# A nanobody against zebrafish NUDT18

The target is NUDT18, an 8-oxo-dGDP phosphatase from Danio rerio. The site considered here consists mostly of strands and loops, with a mixture of charged, polar and hydrophobic side chains.

Target sequence: MDSQSSILEENLEKILRGEGLEFDSVAEQVDPVTLRKNVCYIVGAVIFNSKEEVLMVQEAKRECYGRWYLPAGRMEECESILEALQREVREEAGIDCQPITLLLVQEQGPRWVRFIFLAEETGGSLKTTAEADDESLQAHWWDRKSPLPLRAHDILSLIDAGLKYRRNPWFPVTQPVDFPCHVVCQRLFLTFISSRADADDRLWLLMSNNNTSHHPRLPIVVSFRTYISKAVSKLIEDCMPSSYISVHIRGILGVQHNGRIPGKTDGICFNTLVLLENTEEGAEIGSPPSLETDCYRWQEVTNQGLKAKIIERIKDGSVLPFQSL

Starting nanobody, 128 residues: QVQLQESGGGLVQAGGSLRLSCTTSGRTFSSYAFSWFRQAPGEEREFVGAISWSGGSTDYADSVKGRFTISRDNAKNTFYLQMNSLKTEDTAVYYCAAGSSPDYLSEYWDELTAYDYWGQGTQVTVSS

Computed backbone of the complex, before any changes:
Amino acid sequence: MDSQSSILEENLEKILRGEGLEFDSVAEQVDPVTLRKNVCYIVGAVIFNSKEEVLMVQEAKRECYGRWYLPAGRMEECESILEALQREVREEAGIDCQPITLLLVQEQGPRWVRFIFLAEETGGSLKTTAEADDESLQAHWWDRKSPLPLRAHDILSLIDAGLKYRRNPWFPVTQPVDFPCHVVCQRLFLTFISSRADADDRLWLLMSNNNTSHHPRLPIVVSFRTYISKAVSKLIEDCMPSSYISVHIRGILGVQHNGRIPGKTDGICFNTLVLLENTEEGAEIGSPPSLETDCYRWQEVTNQGLKAKIIERIKDGSVLPFQSL
Amino acid sequence: QVQLQESGGGLVQAGGSLRLSCTTSGRTFSSYAFSWFRQAPGEEREFVGAISWSGGSTDYADSVKGRFTISRDNAKNTFYLQMNSLKTEDTAVYYCAAGSSPDYLSEYWDELTAYDYWGQGTQVTVSS
Repeated sequence: MDSQSSILEENLEKILRGEGLEFDSVAEQVDPVTLRKNVCYIVGAVIFNSKEEVLMVQEAKRECYGRWYLPAGRMEECESILEALQREVREEAGIDCQPITLLLVQEQGPRWVRFIFLAEETGGSLKTTAEADDESLQAHWWDRKSPLPLRAHDILSLIDAGLKYRRNPWFPVTQPVDFPCHVVCQRLFLTFISSRADADDRLWLLMSNNNTSHHPRLPIVVSFRTYISKAVSKLIEDCMPSSYISVHIRGILGVQHNGRIPGKTDGICFNTLVLLENTEEGAEIGSPPSLETDCYRWQEVTNQGLKAKIIERIKDGSVLPFQSL
Repeated sequence: QVQLQESGGGLVQAGGSLRLSCTTSGRTFSSYAFSWFRQAPGEEREFVGAISWSGGSTDYADSVKGRFTISRDNAKNTFYLQMNSLKTEDTAVYYCAAGSSPDYLSEYWDELTAYDYWGQGTQVTVSS
């Protein structure tokens, strides 16, 4: 086992644990994104008290005045995602919080991303009507049963996701990590599994050939005009156009963002788990699809411990959901 | 590769109706949103309308709202533009387009850069 194989395996382990990697350069033909100019990031919190009531805020905005919603708001310049969450909860509800895990990432193309967190109350006190301002009118704990005029009903599924996580926490917890990124992109943990009746499964990962680094790297696909989730399909169309392939995006293993330098580090890198399946009935499943480019190569994962971890994540689905709205 | 082919264009009198078709092919066809654009001589390409991948949402330019209807037939890999109450200002080359436009981001459906695949266009001429 050479030093490059050890580095790759350690990097794969980091990603599986929800940690980050230094963001490698992409083709510099893609301009950096800029918060508040061409991307908008939203944070939202699901917070329960000891009675399993959920923290709600009453909207002050003209279009939804007096309606209720989760604490949520836009990220501001120079904030981390977690800092934005804590600031929004404090401003809208008067509550200090500690994020526990991401529950869901939602997207409407590269210009709009929403991060939904499960968090716990750590201090502060509920905002009252005497403290009403442009951020919110007040905050209450909602029993989830009493009639409450909601701004929108999309939050019901988000609250339910929080309840499900509390009942069956997935591990590792998934939180954004502090790594700079200049574009909205996905680092692809793109897999193919070959099964044989008389042998163990074989696992391949798609690797990038075109890097100036001393070690192998996972592919990065950039989203600049389309749904973030659709960038994977485009890569498959470009690399494997002759193959009958079904693409299954399993979910997100991690989120990388820094935000420290406006217009330079406002991007997000999602570490995305993808499974390819051969859709041709009766085809032999011995090798991964042929690549019609030299930009990528298939790398077999021969470390048995690492292979088992990856296959478990694919089959058991213990990954952060990524939802295109 | 997604390939698009328009058909159904032609000459029609004002007040008349015409139905355009766009036939699509490709391995990931079901993943794309669809739109119609048009371009009159000397003008920029103009958004006409769009339909979501699921078929559950549509949007139209104000100039055609109430007169034009977009629909799709997944069994035939085809989507349609039904044009009623045609006016002389509807005279243009009509293009179908496909891409990964988000259903929820209808504010981007009118941008040319939202679409990766385009047909070659079909001429519609509305005479008085």

Numbering is sequential along each chain rather than following an antibody scheme. Every structure here, and every gain, loss or lack of change, is computed rather than measured. Each step makes substitutions in the parent, the best nanobody so far, and is compared with it.

## The CDR1 and CDR3 loops

Step 1. Should I expect S100V to boost binding? S100 lies in CDR3, and its contacts are unknown because the starting nanobody cannot be placed reliably on the target.

Prediction: No, expect no change. The model remains unsettled with valine, and the parent stays.

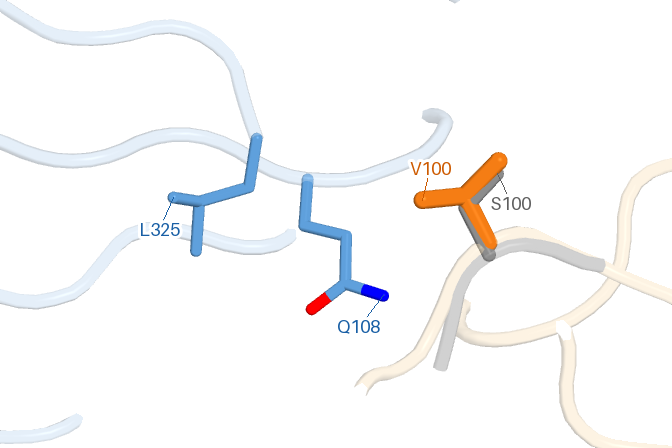
S100V near target Q108 and L325, with the old side chain gray, the new one orange and target residues blue. Here and below, any dashes link polar atoms that lie close in one sampled model; the text goes by what most predictions agree on, which may be fewer bonds.

Step 2. How does S101T+A114S affect recognition of the target? Neither CDR3 residue has an identifiable partner.

Prediction: Recognition looks essentially the same. An extra methyl at 101 and a hydroxyl at 114 leave the placement uncertain, and neither is kept.

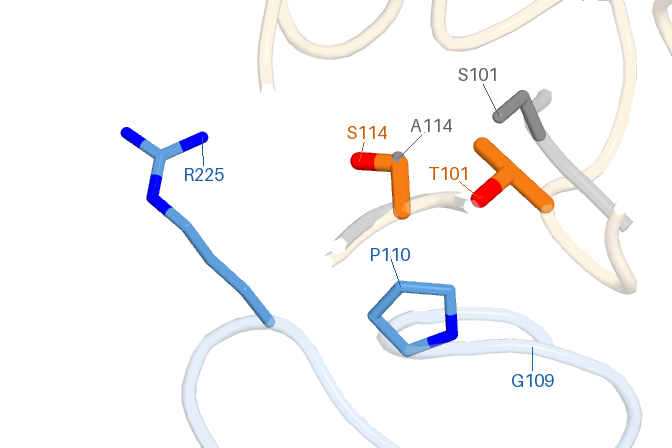
S101T+A114S with target G109, P110 and R225.

Step 3. Say we engineer S31D into CDR1, where the serine's contacts are also unknown. Gain, loss, or no real change in binding?

Prediction: No real change. The added negative charge brings no dependable pose, so S31 stays.

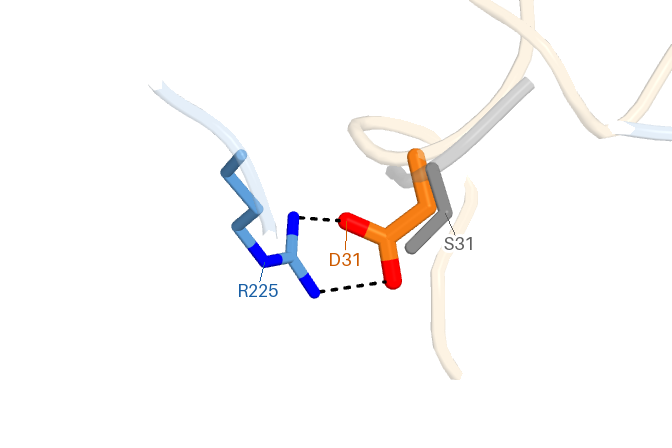
S31D with target R225.

Step 4. How would you describe the impact of S101T+L112Y+A114S on binding? All three positions are in CDR3, without established contacts.

Prediction: Negligible, most likely. Adding an aromatic ring to the pair from step 2 leaves the design as poor as its parent, which is retained.

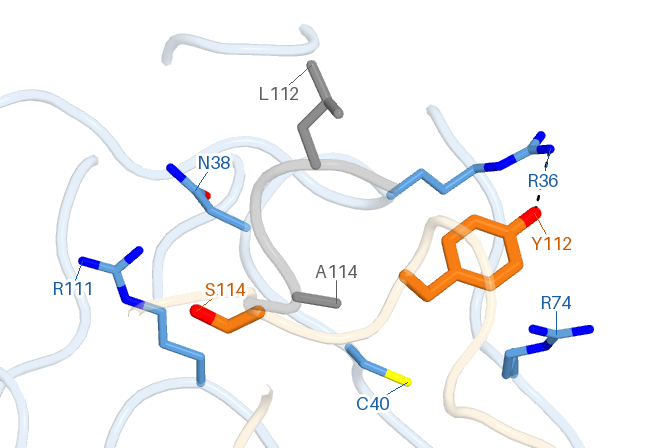
L112Y+A114S with target R36, N38, C40, R74 and R111.

Step 5. True or false: compared with the parent, A114L changes binding very little. This CDR3 alanine has no known partner.

Prediction: False; binding improves, and A114L is carried forward. Leucine offers more hydrophobic surface to bury, but the pose is still too uncertain for contacts to explain the gain.

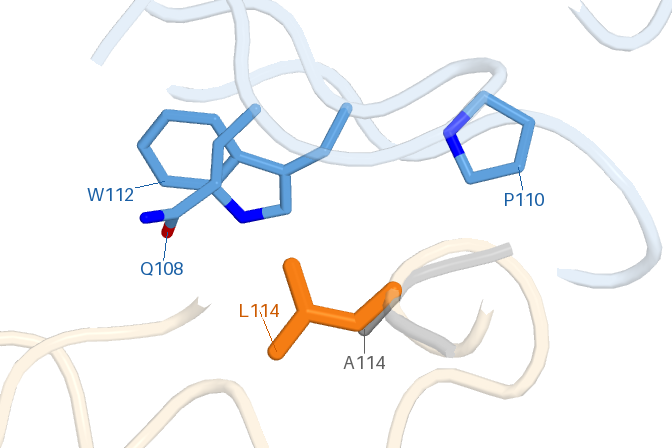
A114L with target Q108, P110 and W112.

Step 6. Should I expect Y108F+L114M to boost binding? Contacts cannot be assigned to either CDR3 residue in the parent.

Prediction: No, expect a decline. The placement stays unresolved. Losing the tyrosine hydroxyl or exchanging branched leucine for flexible methionine could be responsible, and both substitutions are dropped.

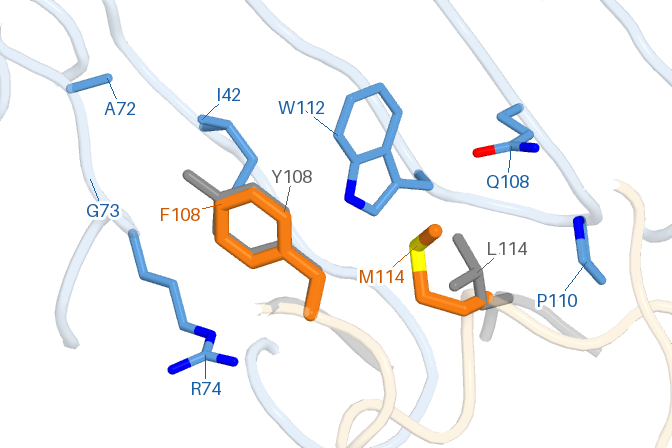
Y108F+L114M with target I42, R74, Q108 and W112.

Step 7. Could you help me understand the effect of S106A+L114V on recognition? Again, both CDR3 residues lack reliable contacts.

Prediction: Recognition suffers slightly, and the parent stays. Valine may reach less far than leucine, but there is no trustworthy pose, and the lost serine hydroxyl could also matter.

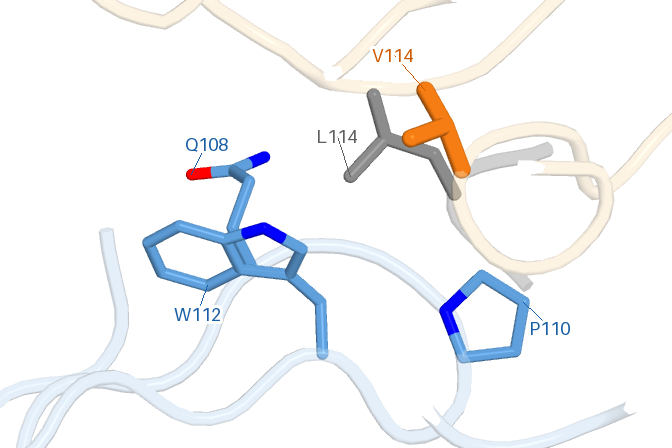
L114V with target Q108, P110 and W112.

Step 8. Say we engineer S100R+T113I into CDR3, replacing two small polar residues whose partners are unknown. Gain, loss, or no real change in binding?

Prediction: Gain. Both substitutions are carried forward, and the nanobody now takes a defined pose. Its R100 makes a backbone hydrogen bond with target Q108, while its I113 rests against target N38, V39, C40, R111 and W112. Isoleucine keeps threonine's branching but is larger and nonpolar, which plausibly suits this partly hydrophobic patch. Neither substitution is tested alone, so the credit belongs to the pair.

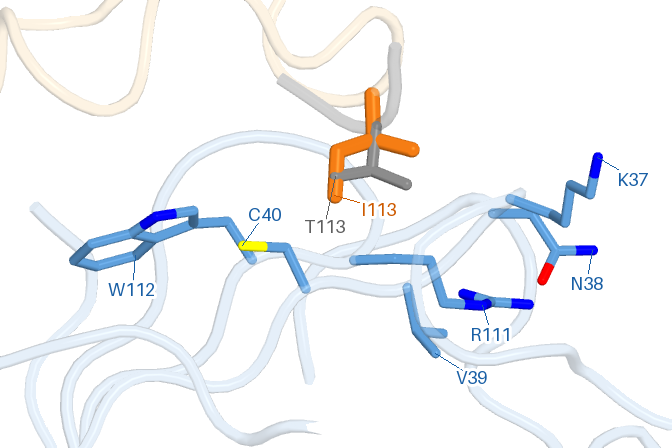
T113I with target K37, N38, V39, C40, R111 and W112.

## Around binder position 104

Step 9. How would you describe the impact of E6A+Y104W on binding? Framework E6 makes no consistent target contact, while Y104 in CDR3 lies against target D154.

Prediction: Negligible, most likely, so the parent stays. The new W104 touches target W112, R114, D154 and L325 and makes a backbone hydrogen bond with target R151. Elsewhere, contacts are traded: binder E111 gains packing against target R36, for example, while binder Y108 leaves target W112 and binder R100 loses its hydrogen bond. These gains and losses may cancel.

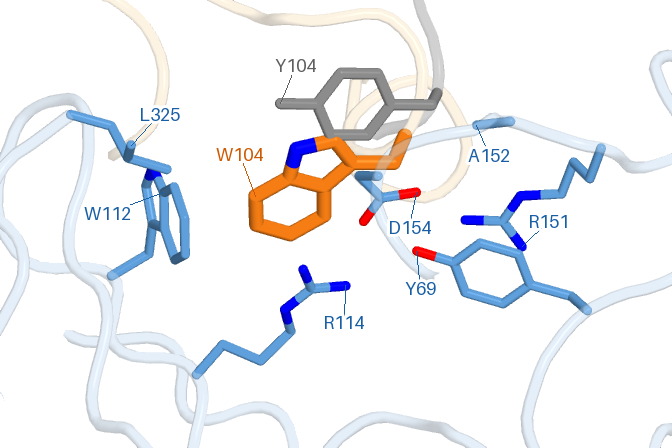
Y104W with target W112, R114, R151, D154 and L325.

Step 10. True or false: Y104W+L114S changes binding very little. In the parent, Y104 contacts target D154 and L114 leans on target W112.

Prediction: False; binding deteriorates sharply. The defined pose disappears and the pair is discarded. Since step 9 tolerates W104, suspicion falls on the serine, which is probably too small and polar to cover the target's tryptophan ring.

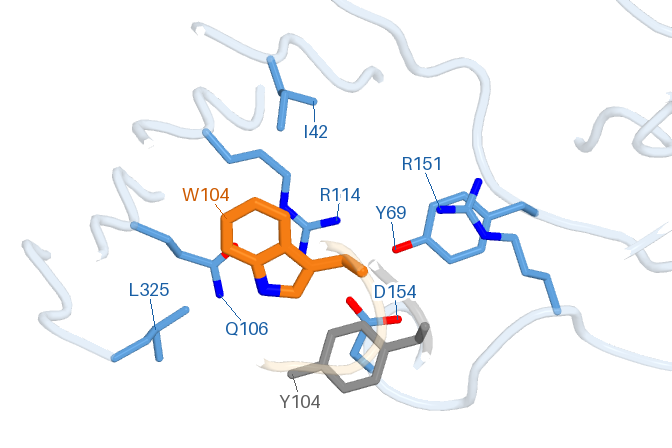
Y104W with target I42, Y69, R114, D154 and L325.

Step 11. Should I expect Y104W alone to boost binding? The parent's tyrosine still sits against target D154.

Prediction: Yes, a boost is likely, and Y104W is carried forward. The pose shifts, and W104 meets target I42, Q108, R114 and L325, where its larger ring probably buries more surface. Binder D103 now touches target A152, and target R111 gains a backbone hydrogen bond with binder I113 and a salt bridge with binder D116. In exchange, binder E107 loses a backbone hydrogen bond with target R74, and binder E111 leaves target C40. Comparison with step 9 suggests that E6A offsets the benefit, although no direct contact explains how.

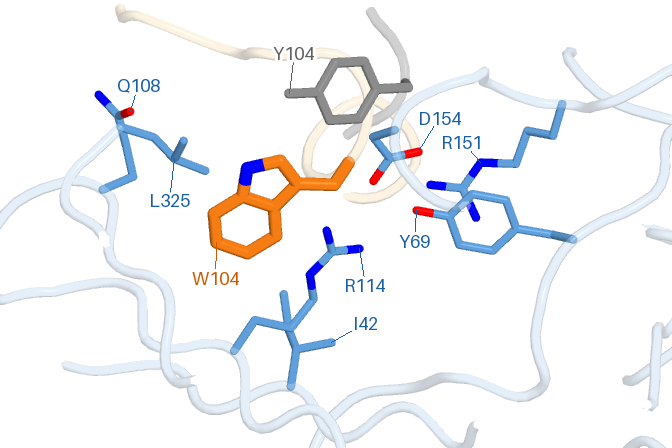
Y104W with target I42, Q108, R114 and L325.

## CDR3, CDR2 and the framework

Step 12. What does Y108W+D110W+Y115Q in CDR3 do to recognition? Binder Y108 nestles against target I42, R74 and W112, binder D110 forms a salt bridge with target R74, and binder Y115 only grazes target R111.

Prediction: Recognition suffers badly, no reliable pose survives, and the parent stays. Removing the acidic partner of target R74 while crowding in two bulky rings is a plausible cause, though the three effects cannot be separated.

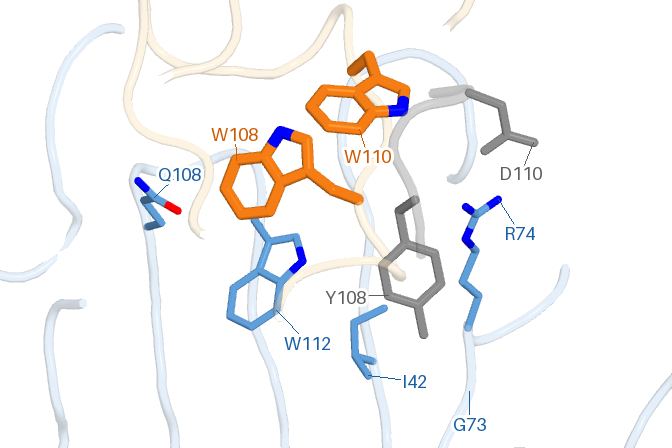
Y108W+D110W with target I42, G73, R74, Q108 and W112.

Step 13. Say we engineer D59Y+K65E+L114S into the binder. D59 in CDR2 sits near the like-charged target E63, framework K65 touches the like-charged target R62, and L114 in CDR3 contacts target W112. Gain, loss, or no real change in binding?

Prediction: Loss, and a large one. The nanobody can no longer be placed, and the set is rejected. Relieving charge repulsion looks helpful in principle, but any benefit may be hidden by L114S, which this design shares with step 10.

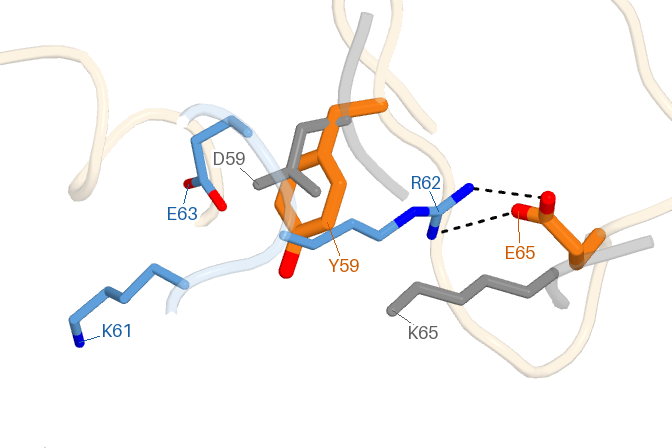
D59Y+K65E with target K61, R62 and E63.

Step 14. How would you describe the impact of Q1A+L114S on binding? Framework Q1 has no lasting target contact, while binder L114 rests on target W112.

Prediction: Strongly negative, most likely. The pose becomes uncertain and the parent stays. L114S is never tested alone, but it accompanies three large losses with different partners, suggesting that the leucine's hydrophobic contact helps hold CDR3 in place.

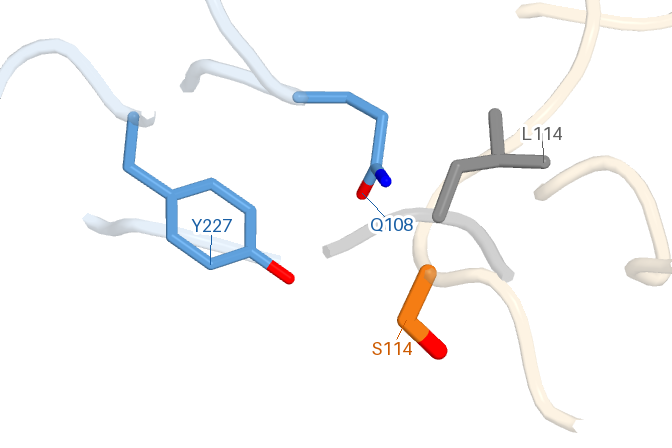
L114S with target Q108 and Y227.

## The whole interface

The best design carries S100R+Y104W+T113I+A114L. It is predicted to bind far better than the start, with moderate confidence in the modelled interface.

Final sequence: QVQLQESGGGLVQAGGSLRLSCTTSGRTFSSYAFSWFRQAPGEEREFVGAISWSGGSTDYADSVKGRFTISRDNAKNTFYLQMNSLKTEDTAVYYCAAGRSPDWLSEYWDELILYDYWGQGTQVTVSS

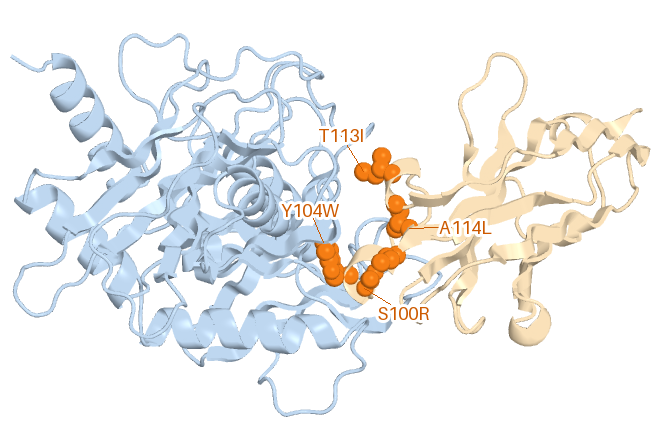
The final complex, with the target pale blue, the binder pale orange and side chains that differ from the start as orange spheres.

The predictions favor a CDR3 with a hydrophobic core. Binder L105, Y108, I113 and L114 gather around target W112, while binder W104 reaches target I42 and L325. Leucine at 114 and tryptophan at 104 have the clearest support, since each helps as a single substitution. Isoleucine at 113 is supported only together with binder R100, which has no steady contact in the final model.

Around this core, the models favor acidic side chains facing the target's arginines: binder E107 with target R151, binder D110 with target R74, binder E111 with target R36 and R74, and binder D116 with target R111.

The predictions argue against replacing binder L114, especially with serine, and against Y108W+D110W+Y115Q. They also call for care with framework substitutions such as E6A, even where no target contact is apparent. Whether relieving the like charges at binder D59 and K65 would help remains open.